# A minibinder against a PqqD family protein

The surface covered on the target, a PqqD family protein from the Bacteroidota/Chlorobiota group, took in a short helix bearing leucine and phenylalanine, loops rich in lysine and arginine, an exposed strand and part of a helix near the C-terminus.

Target sequence: MTPLRNYEHELNESKLIDVLVPKFKNEFLRDFLVPRSRSPYIKANLDEFGSETWLLMNGENKVELIADKLNEKFGDRIQPVLGRLTTFLTQLYKNGFISFKEIERK

Starting binder, 78 residues: SNNEKEVRVGEGQPSSDNPAAALLFALYGRLNRMVEEGDATRAERMAVITRILRVYAASANPAWRELGRRRLREIAAQ

All structures and outcomes here are predictions from a model, untested at the bench. Each design was made from the running best and compared with it, and every mutation was in the binder.

## The strand edge and the basic loops

The first design carried Arg8→Lys/Glu11→Tyr/Gly12→Leu. Arg8 had no lasting contact, while Glu11 grazed target Lys43 and Ala44, and Gly12 grazed target Ile42 and Lys43. When these mutations were introduced, the predicted complex was essentially no different, and the start remained the running best. Leu12 settled against target Ile42 and Ala44, Tyr11 stayed peripheral and Lys8 stayed free, so the added packing brought no evident net benefit.

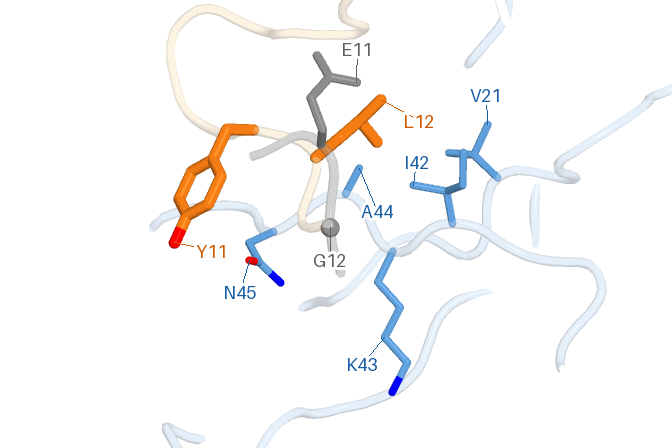
Glu11→Tyr/Gly12→Leu near target Ile42 to Asn45, with the old binder laid onto the new pose (old side chains gray, new ones orange, target residues blue). In every panel, a dashed line is a polar contact in that particular model; the text counts only contacts that most of the models share.

In Gln13→Leu/Trp64→Tyr, the loop glutamine had no steady partner, and the helix 3 tryptophan lay against target Pro35 and Arg38. The variant was predicted to be beneficial and became the running best. Tyr64 kept that packing and hydrogen-bonded to target Lys23, while Leu13 brushed target Asn95. The binder shifted, pairing the backbone of its Val7 and Val9 with the target strand at Lys43 and Asn45. That pairing may explain the gain, though neither mutation could be credited alone.

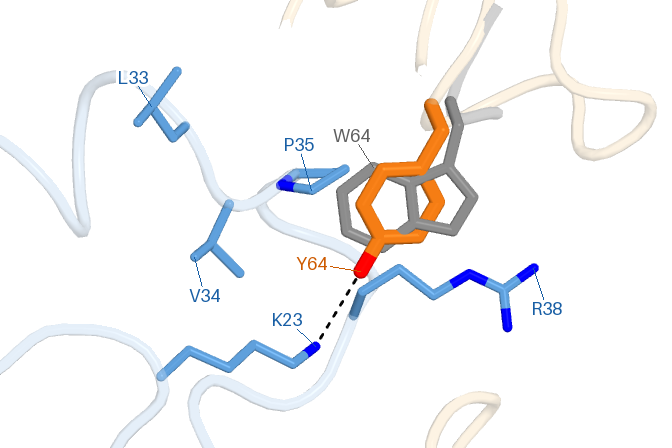
Trp64→Tyr beside target Lys23, Pro35 and Arg38.

Leu13→Ser/Val35→Thr/Ala63→Glu changed residues that respectively brushed target Asn95, rested on Asn26 and rested on Pro35. In the model, this binder underperformed the running best. Glu63 gained a hydrogen bond to target Ser37 and a salt bridge to Arg38, Thr35 kept its contact and Ser13 had none. Binder Tyr28, Asn32 and Leu67 each lost a contact, which may have outweighed the new polar bonds.

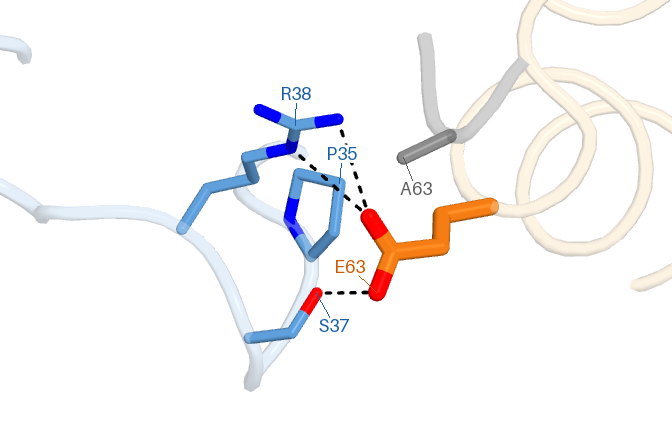
Ala63→Glu beside target Pro35, Ser37 and Arg38.

Glu11→Thr/Asn32→Met replaced a glutamate now salt-bridged to target Arg84, and a helix 1 asparagine that lay on target Phe24 and hydrogen-bonded to the backbone of Lys23 and Lys25. Predicted affinity decreased sharply, and the binder could not be placed reliably. Methionine cannot reproduce the amide's hydrogen bonds, a plausible cause, although losing the salt bridge may also have mattered.

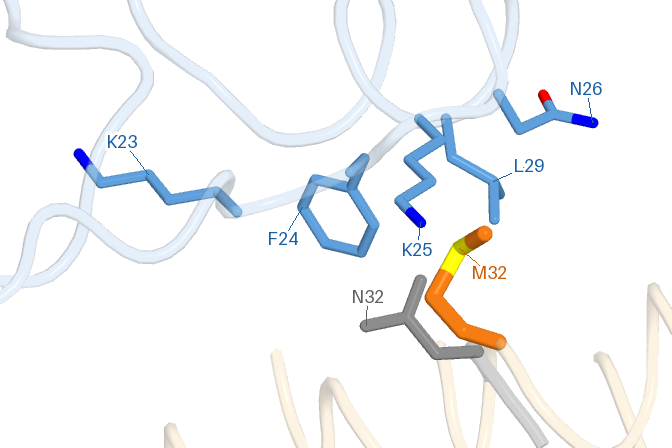
Asn32→Met beside target Lys23, Phe24 and Lys25.

Val7→Trp enlarged a strand residue that sat on target Ile42 and Ala44 and made backbone bonds to Lys43 and Asn45. With it, the modelled complex was about as tight as before, and valine was retained. Trp7 held only the Ala44 contact; the contacts did not explain why this cost so little.

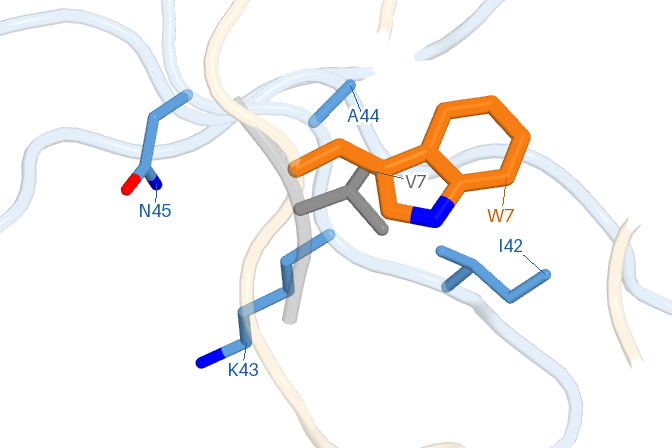
Val7→Trp along target Ile42, Lys43, Ala44 and Asn45.

Asn32→Leu changed only the residue bonded to the backbone of target Lys23 and Lys25. The computed verdict was strongly detrimental, with no dependable binding position. Leucine is close to asparagine in size but has no polar side-chain atoms, suggesting that this target loop needed hydrogen-bond partners.

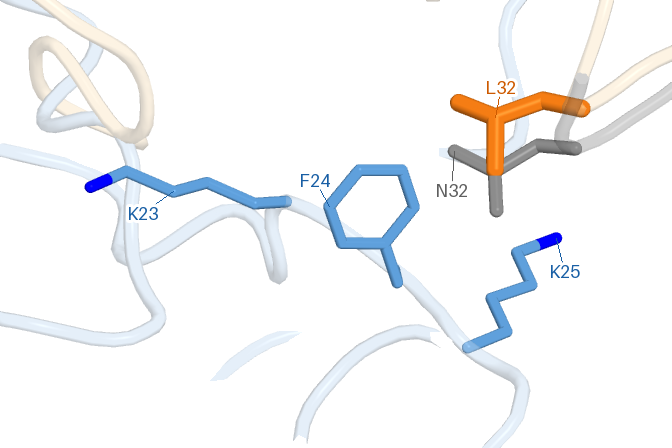
Asn32→Leu near target Lys23, Phe24 and Lys25, with the variant laid onto the earlier design's pose.

In Pro14→Val/Tyr28→Met/Asn61→Asp, the proline had grazed target Phe97, the tyrosine had covered target Lys23 and Phe24, and the asparagine had just reached target Arg38. The binder was predicted to perform like the running best and was not kept. Met28 preserved both contacts, Asp61 formed a salt bridge with Arg38, and binder Leu13 met Phe97 while Val14 stayed clear. Small gains and losses may have cancelled.

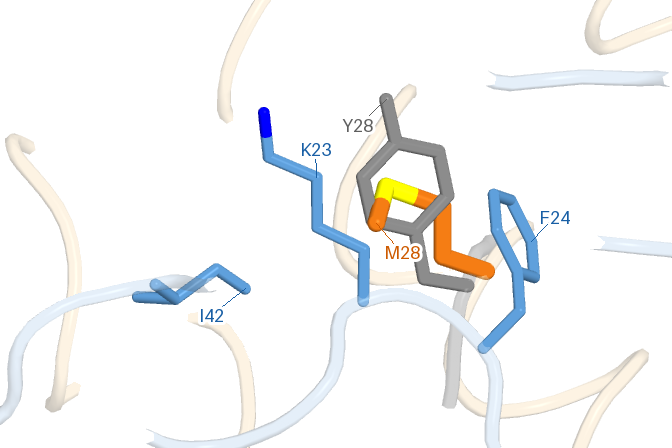
Tyr28→Met beside target Lys23, Phe24 and Ile42.

## The hydrophobic patches and their margins

Phe25→Tyr/Ile52→Lys/Tyr64→Trp involved all three binder helices. Phe25 had leaned on target Ile42, Ile52 on target Leu33, and Tyr64 on target Pro35 and Arg38 while bonding to Lys23. Expected affinity fell steeply, and no reliable complex emerged. Burying a lysine against Leu33 was a likely cause, since Trp64 had been accommodated in the start, but the extra hydroxyl at position 25 could also have contributed.

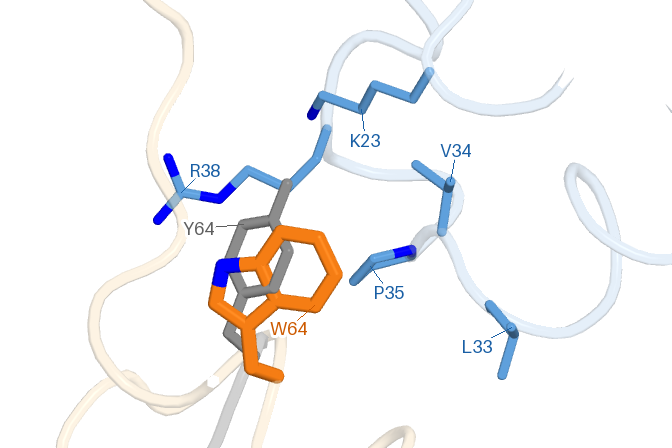
Tyr64→Trp beside target Lys23, Pro35 and Arg38.

Pro14→Val alone removed the loop proline that skimmed target Phe97. When it was introduced, the predicted complex was tighter, and this became the running best. Val14 had no steady contact, but binder Glu11 now lay against target Arg84 and binder Phe25 against Phe97. The benefit was probably indirect, through a loop released from proline's backbone constraint.

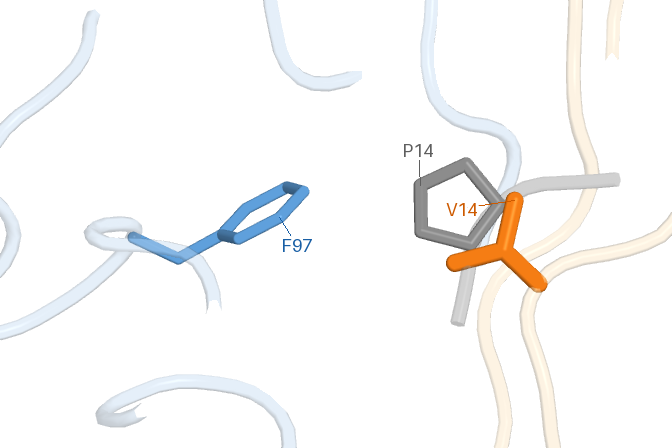
Pro14→Val near target Phe97.

Ile49→Phe altered a helix 2 residue nestled against target Phe32 and Leu33. The model judged it detrimental. The ring touched the same two residues, so the contacts did not explain the loss; it may have fitted less well than the smaller, branched isoleucine.

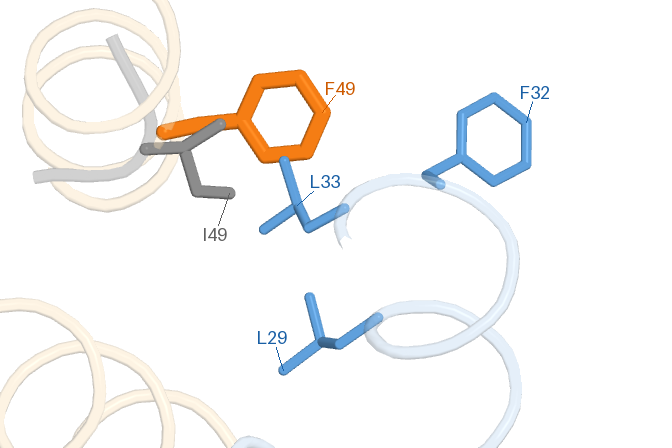
Ile49→Phe beside target Leu29, Phe32 and Leu33.

## The binder strand and its flanking loops

Gly10→Leu added a side chain where the binder loop lightly met target Phe88 and Gln91. This binder was predicted to underperform the running best. Leu10 found no steady partner, the binder shifted, and its Val7 lost the backbone bond to target Lys43 and the contact with Ala44. Glycine's small size or flexibility probably helped the strands stay paired.

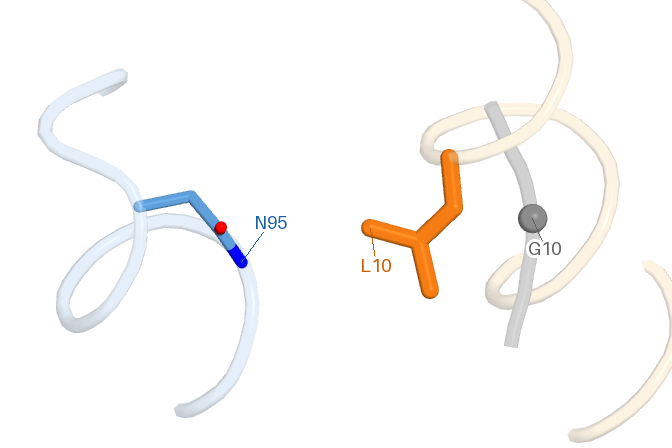
Gly10→Leu with target Asn95, the old binder laid onto the new pose.

Lys5→Asp reversed the charge of a residue whose only contact was a backbone bond to target Lys43. Predicted affinity increased greatly, making this the running best. Asp5 kept that bond and formed salt bridges with target Lys23 and Arg38, while the backbone of binder Gly10 and Leu13 gained hydrogen bonds to target Gln91. Exchanging a positive charge for a negative one beside this basic patch likely drove the gain.

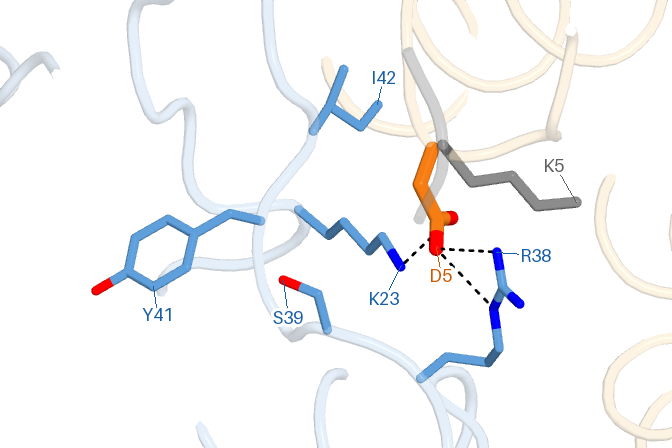
Lys5→Asp near target Lys23, Arg38, Ser39 and Tyr41.

Asp5→Phe/Val7→Trp/Gly10→Phe put aromatic rings in place of that salt-bridging aspartate, the strand-paired valine and the glycine bonded to target Gln91. The modelled complex was much weaker. The binder moved: Phe5 lay among target residues including Phe49, Ile78 and Phe88, Trp7 met target Ala44 and Phe97, and Phe10 took over backbone bonding to target Lys43. The new packing apparently could not replace the salt bridges and the original strand register.

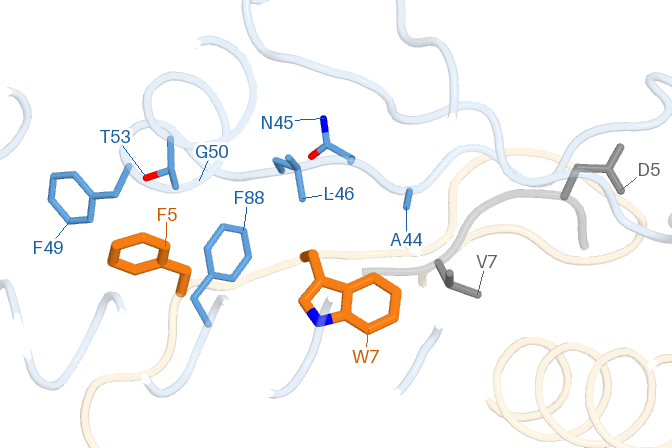
Asp5→Phe/Val7→Trp near target Ala44, Asn45, Phe49 and Phe88, with the old binder laid onto the new pose.

In Glu6→His/Val7→Arg/Tyr28→Asp, the glutamate had touched target Lys43 and bonded to Asn45, close to the like-charged Asp18. The valine had paired with the target strand, and the tyrosine had covered target Lys23, Phe24 and Ile42. The predicted effect was severely detrimental. His6 moved to target Gln91, Arg7 had no lasting contact and Asp28 kept only Phe24. Lost strand pairing and reduced hydrophobic cover probably both counted.

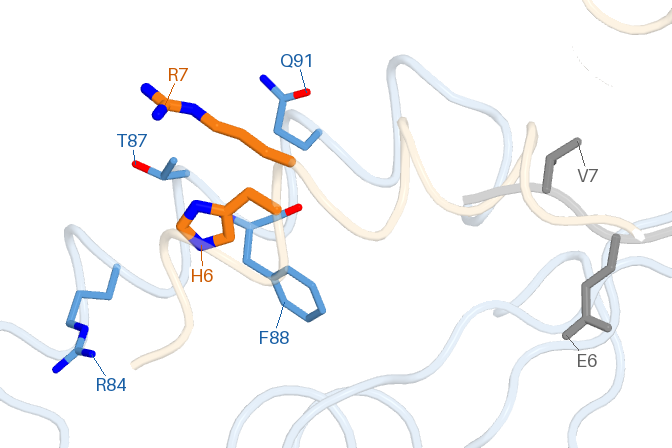
Glu6→His/Val7→Arg with target Arg84, Thr87, Phe88 and Gln91, the old binder laid onto the new pose.

Glu4→Ile/Leu13→Gly/Asn61→Asp changed three loop residues. Glu4 had no steady partner, the Leu13 backbone bonded to target Gln91, and Asn61 grazed target Arg38. In the model, this binder outperformed the running best and replaced it. Ile4 stayed free, Gly13 only skimmed Gln91, and Asp61 took over the Arg38 salt bridge from binder Asp5. The loop lost backbone bonds to Gln91, but binder Val7 and Val9 gained packing against target Ile42 and Phe97, respectively. Giving target Lys23 and Arg38 an acid each may have helped, though Asn61→Asp was never tested alone and had earlier appeared in a neutral design.

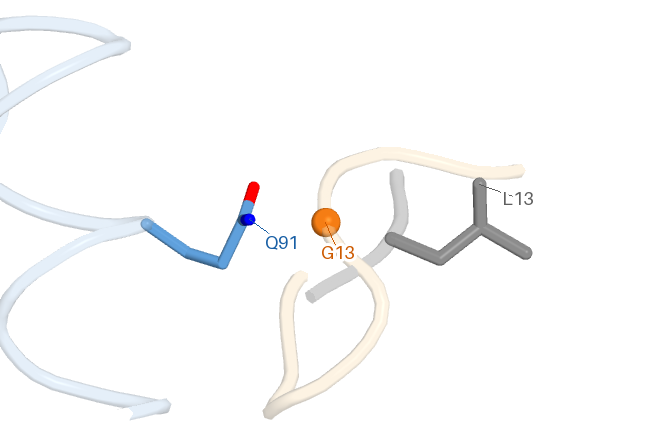
Leu13→Gly near target Gln91.

Glu6→Tyr replaced a strand residue that by then only brushed target Lys43 and Asn45. Predicted affinity was maintained, and glutamate stayed. Tyr6 lay against Asn45 and hydrogen-bonded to it, a contact perhaps too exposed to add much.

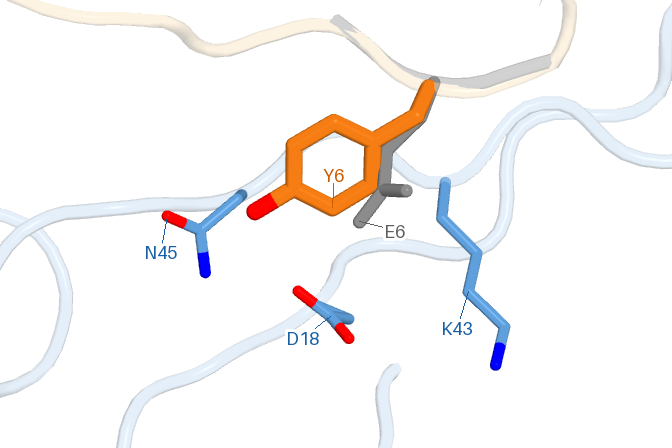
Glu6→Tyr near target Asp18, Lys43 and Asn45.

## The helical face and the rim

Tyr28→Phe/Tyr64→Lys changed one tyrosine lying on target Lys23, Phe24 and Ile42, and another that bonded to Lys23 and rested on Pro35 and Arg38. With both introduced, the computed complex was about the same, and neither was carried forward. Phe28 kept all three contacts, suggesting that the hydroxyl was dispensable. Lys64 sat near the like charges of target Lys23 and Arg38, and binder Phe25 lost target Ile42; the contacts left this tolerance unexplained.

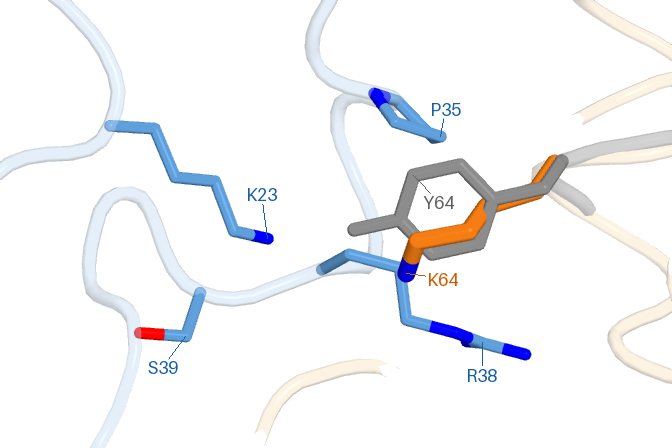
Tyr64→Lys near target Lys23, Pro35, Arg38 and Ser39.

In Glu6→Leu/Gly10→Val/Tyr28→Leu, the glutamate had skimmed target Lys43 and Asn45, the glycine had skimmed target Phe88 and Gln91, and the tyrosine had spanned target Lys23, Phe24 and Ile42. The variant was predicted to be highly detrimental. Leu6 met target Phe97, Val10 had no steady partner and Leu28 reached only Phe24, while binder Asn32 lost its bond to target Lys25. Replacing Gly10 had already hurt on its own, and leucine's shorter reach at position 28 may have compounded that.

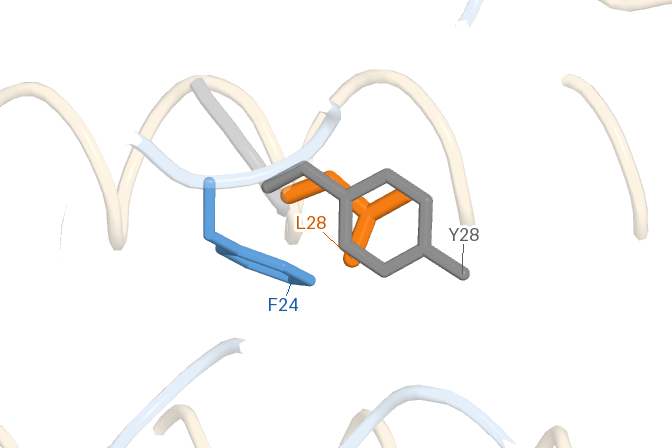
Tyr28→Leu beside target Phe24, with the old binder laid onto the new pose.

Glu74→Val changed a helix 3 residue at the fringe of target Phe32. The binder was expected to perform like the running best and was not adopted. Val74 made no lasting contact, and binder Ile49 lost its packing against Phe32. Position 74 was probably too peripheral to matter much.

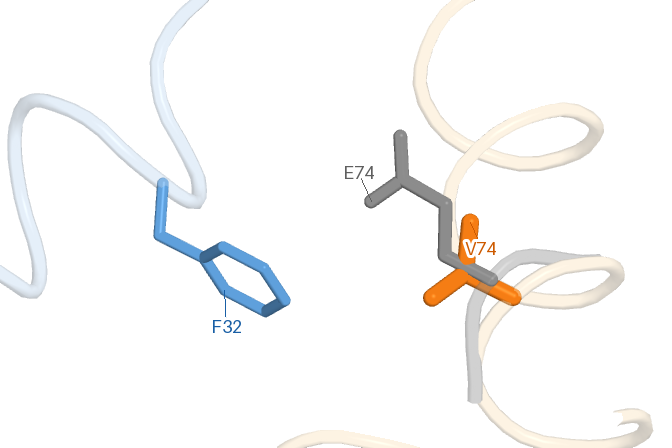
Glu74→Val near target Phe32.

## The whole interface

The best design differed from the start by Glu4→Ile/Lys5→Asp/Gln13→Gly/Pro14→Val/Asn61→Asp/Trp64→Tyr. It was predicted to bind far better than the start, with a confidently modelled interface.

Best design: SNNIDEVRVGEGGVSSDNPAAALLFALYGRLNRMVEEGDATRAERMAVITRILRVYAASADPAYRELGRRRLREIAAQ

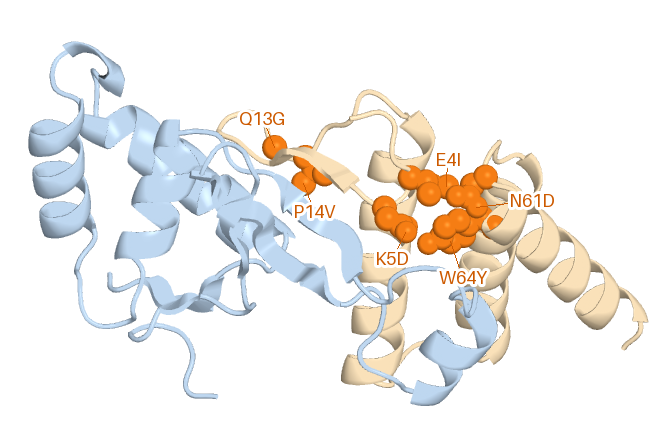
The whole final complex, with the target pale blue, the binder pale orange and side chains that differ from the start as orange spheres.

The predictions favored acidic binder residues facing target Lys23 and Arg38, most clearly Asp5 and less certainly Asp61. They also favored backbone pairing of binder positions 5, 7 and 9 with target Lys43 and Asn45, followed by a loop with glycine at 10 and valine rather than proline at 14.

On the binder helices, they favored Asn32 for bonding to the backbone of target Lys23 and Lys25, and an aromatic ring, or possibly methionine, at 28 over target Phe24. Binder Ile49, Ile52, Leu53, Tyr56 and Leu67 supplied hydrophobic cover around target Leu33, and binder Phe25 covered target Ile42 and Phe97. Binder Tyr64 added a hydrogen bond but appeared replaceable.

The predictions argued against hydrophobic replacements for binder Asn32, bulk at 10 and phenylalanine at 49. On the weaker evidence of combined mutations, they also disfavored charged side chains at the packing positions 7, 28 and 52.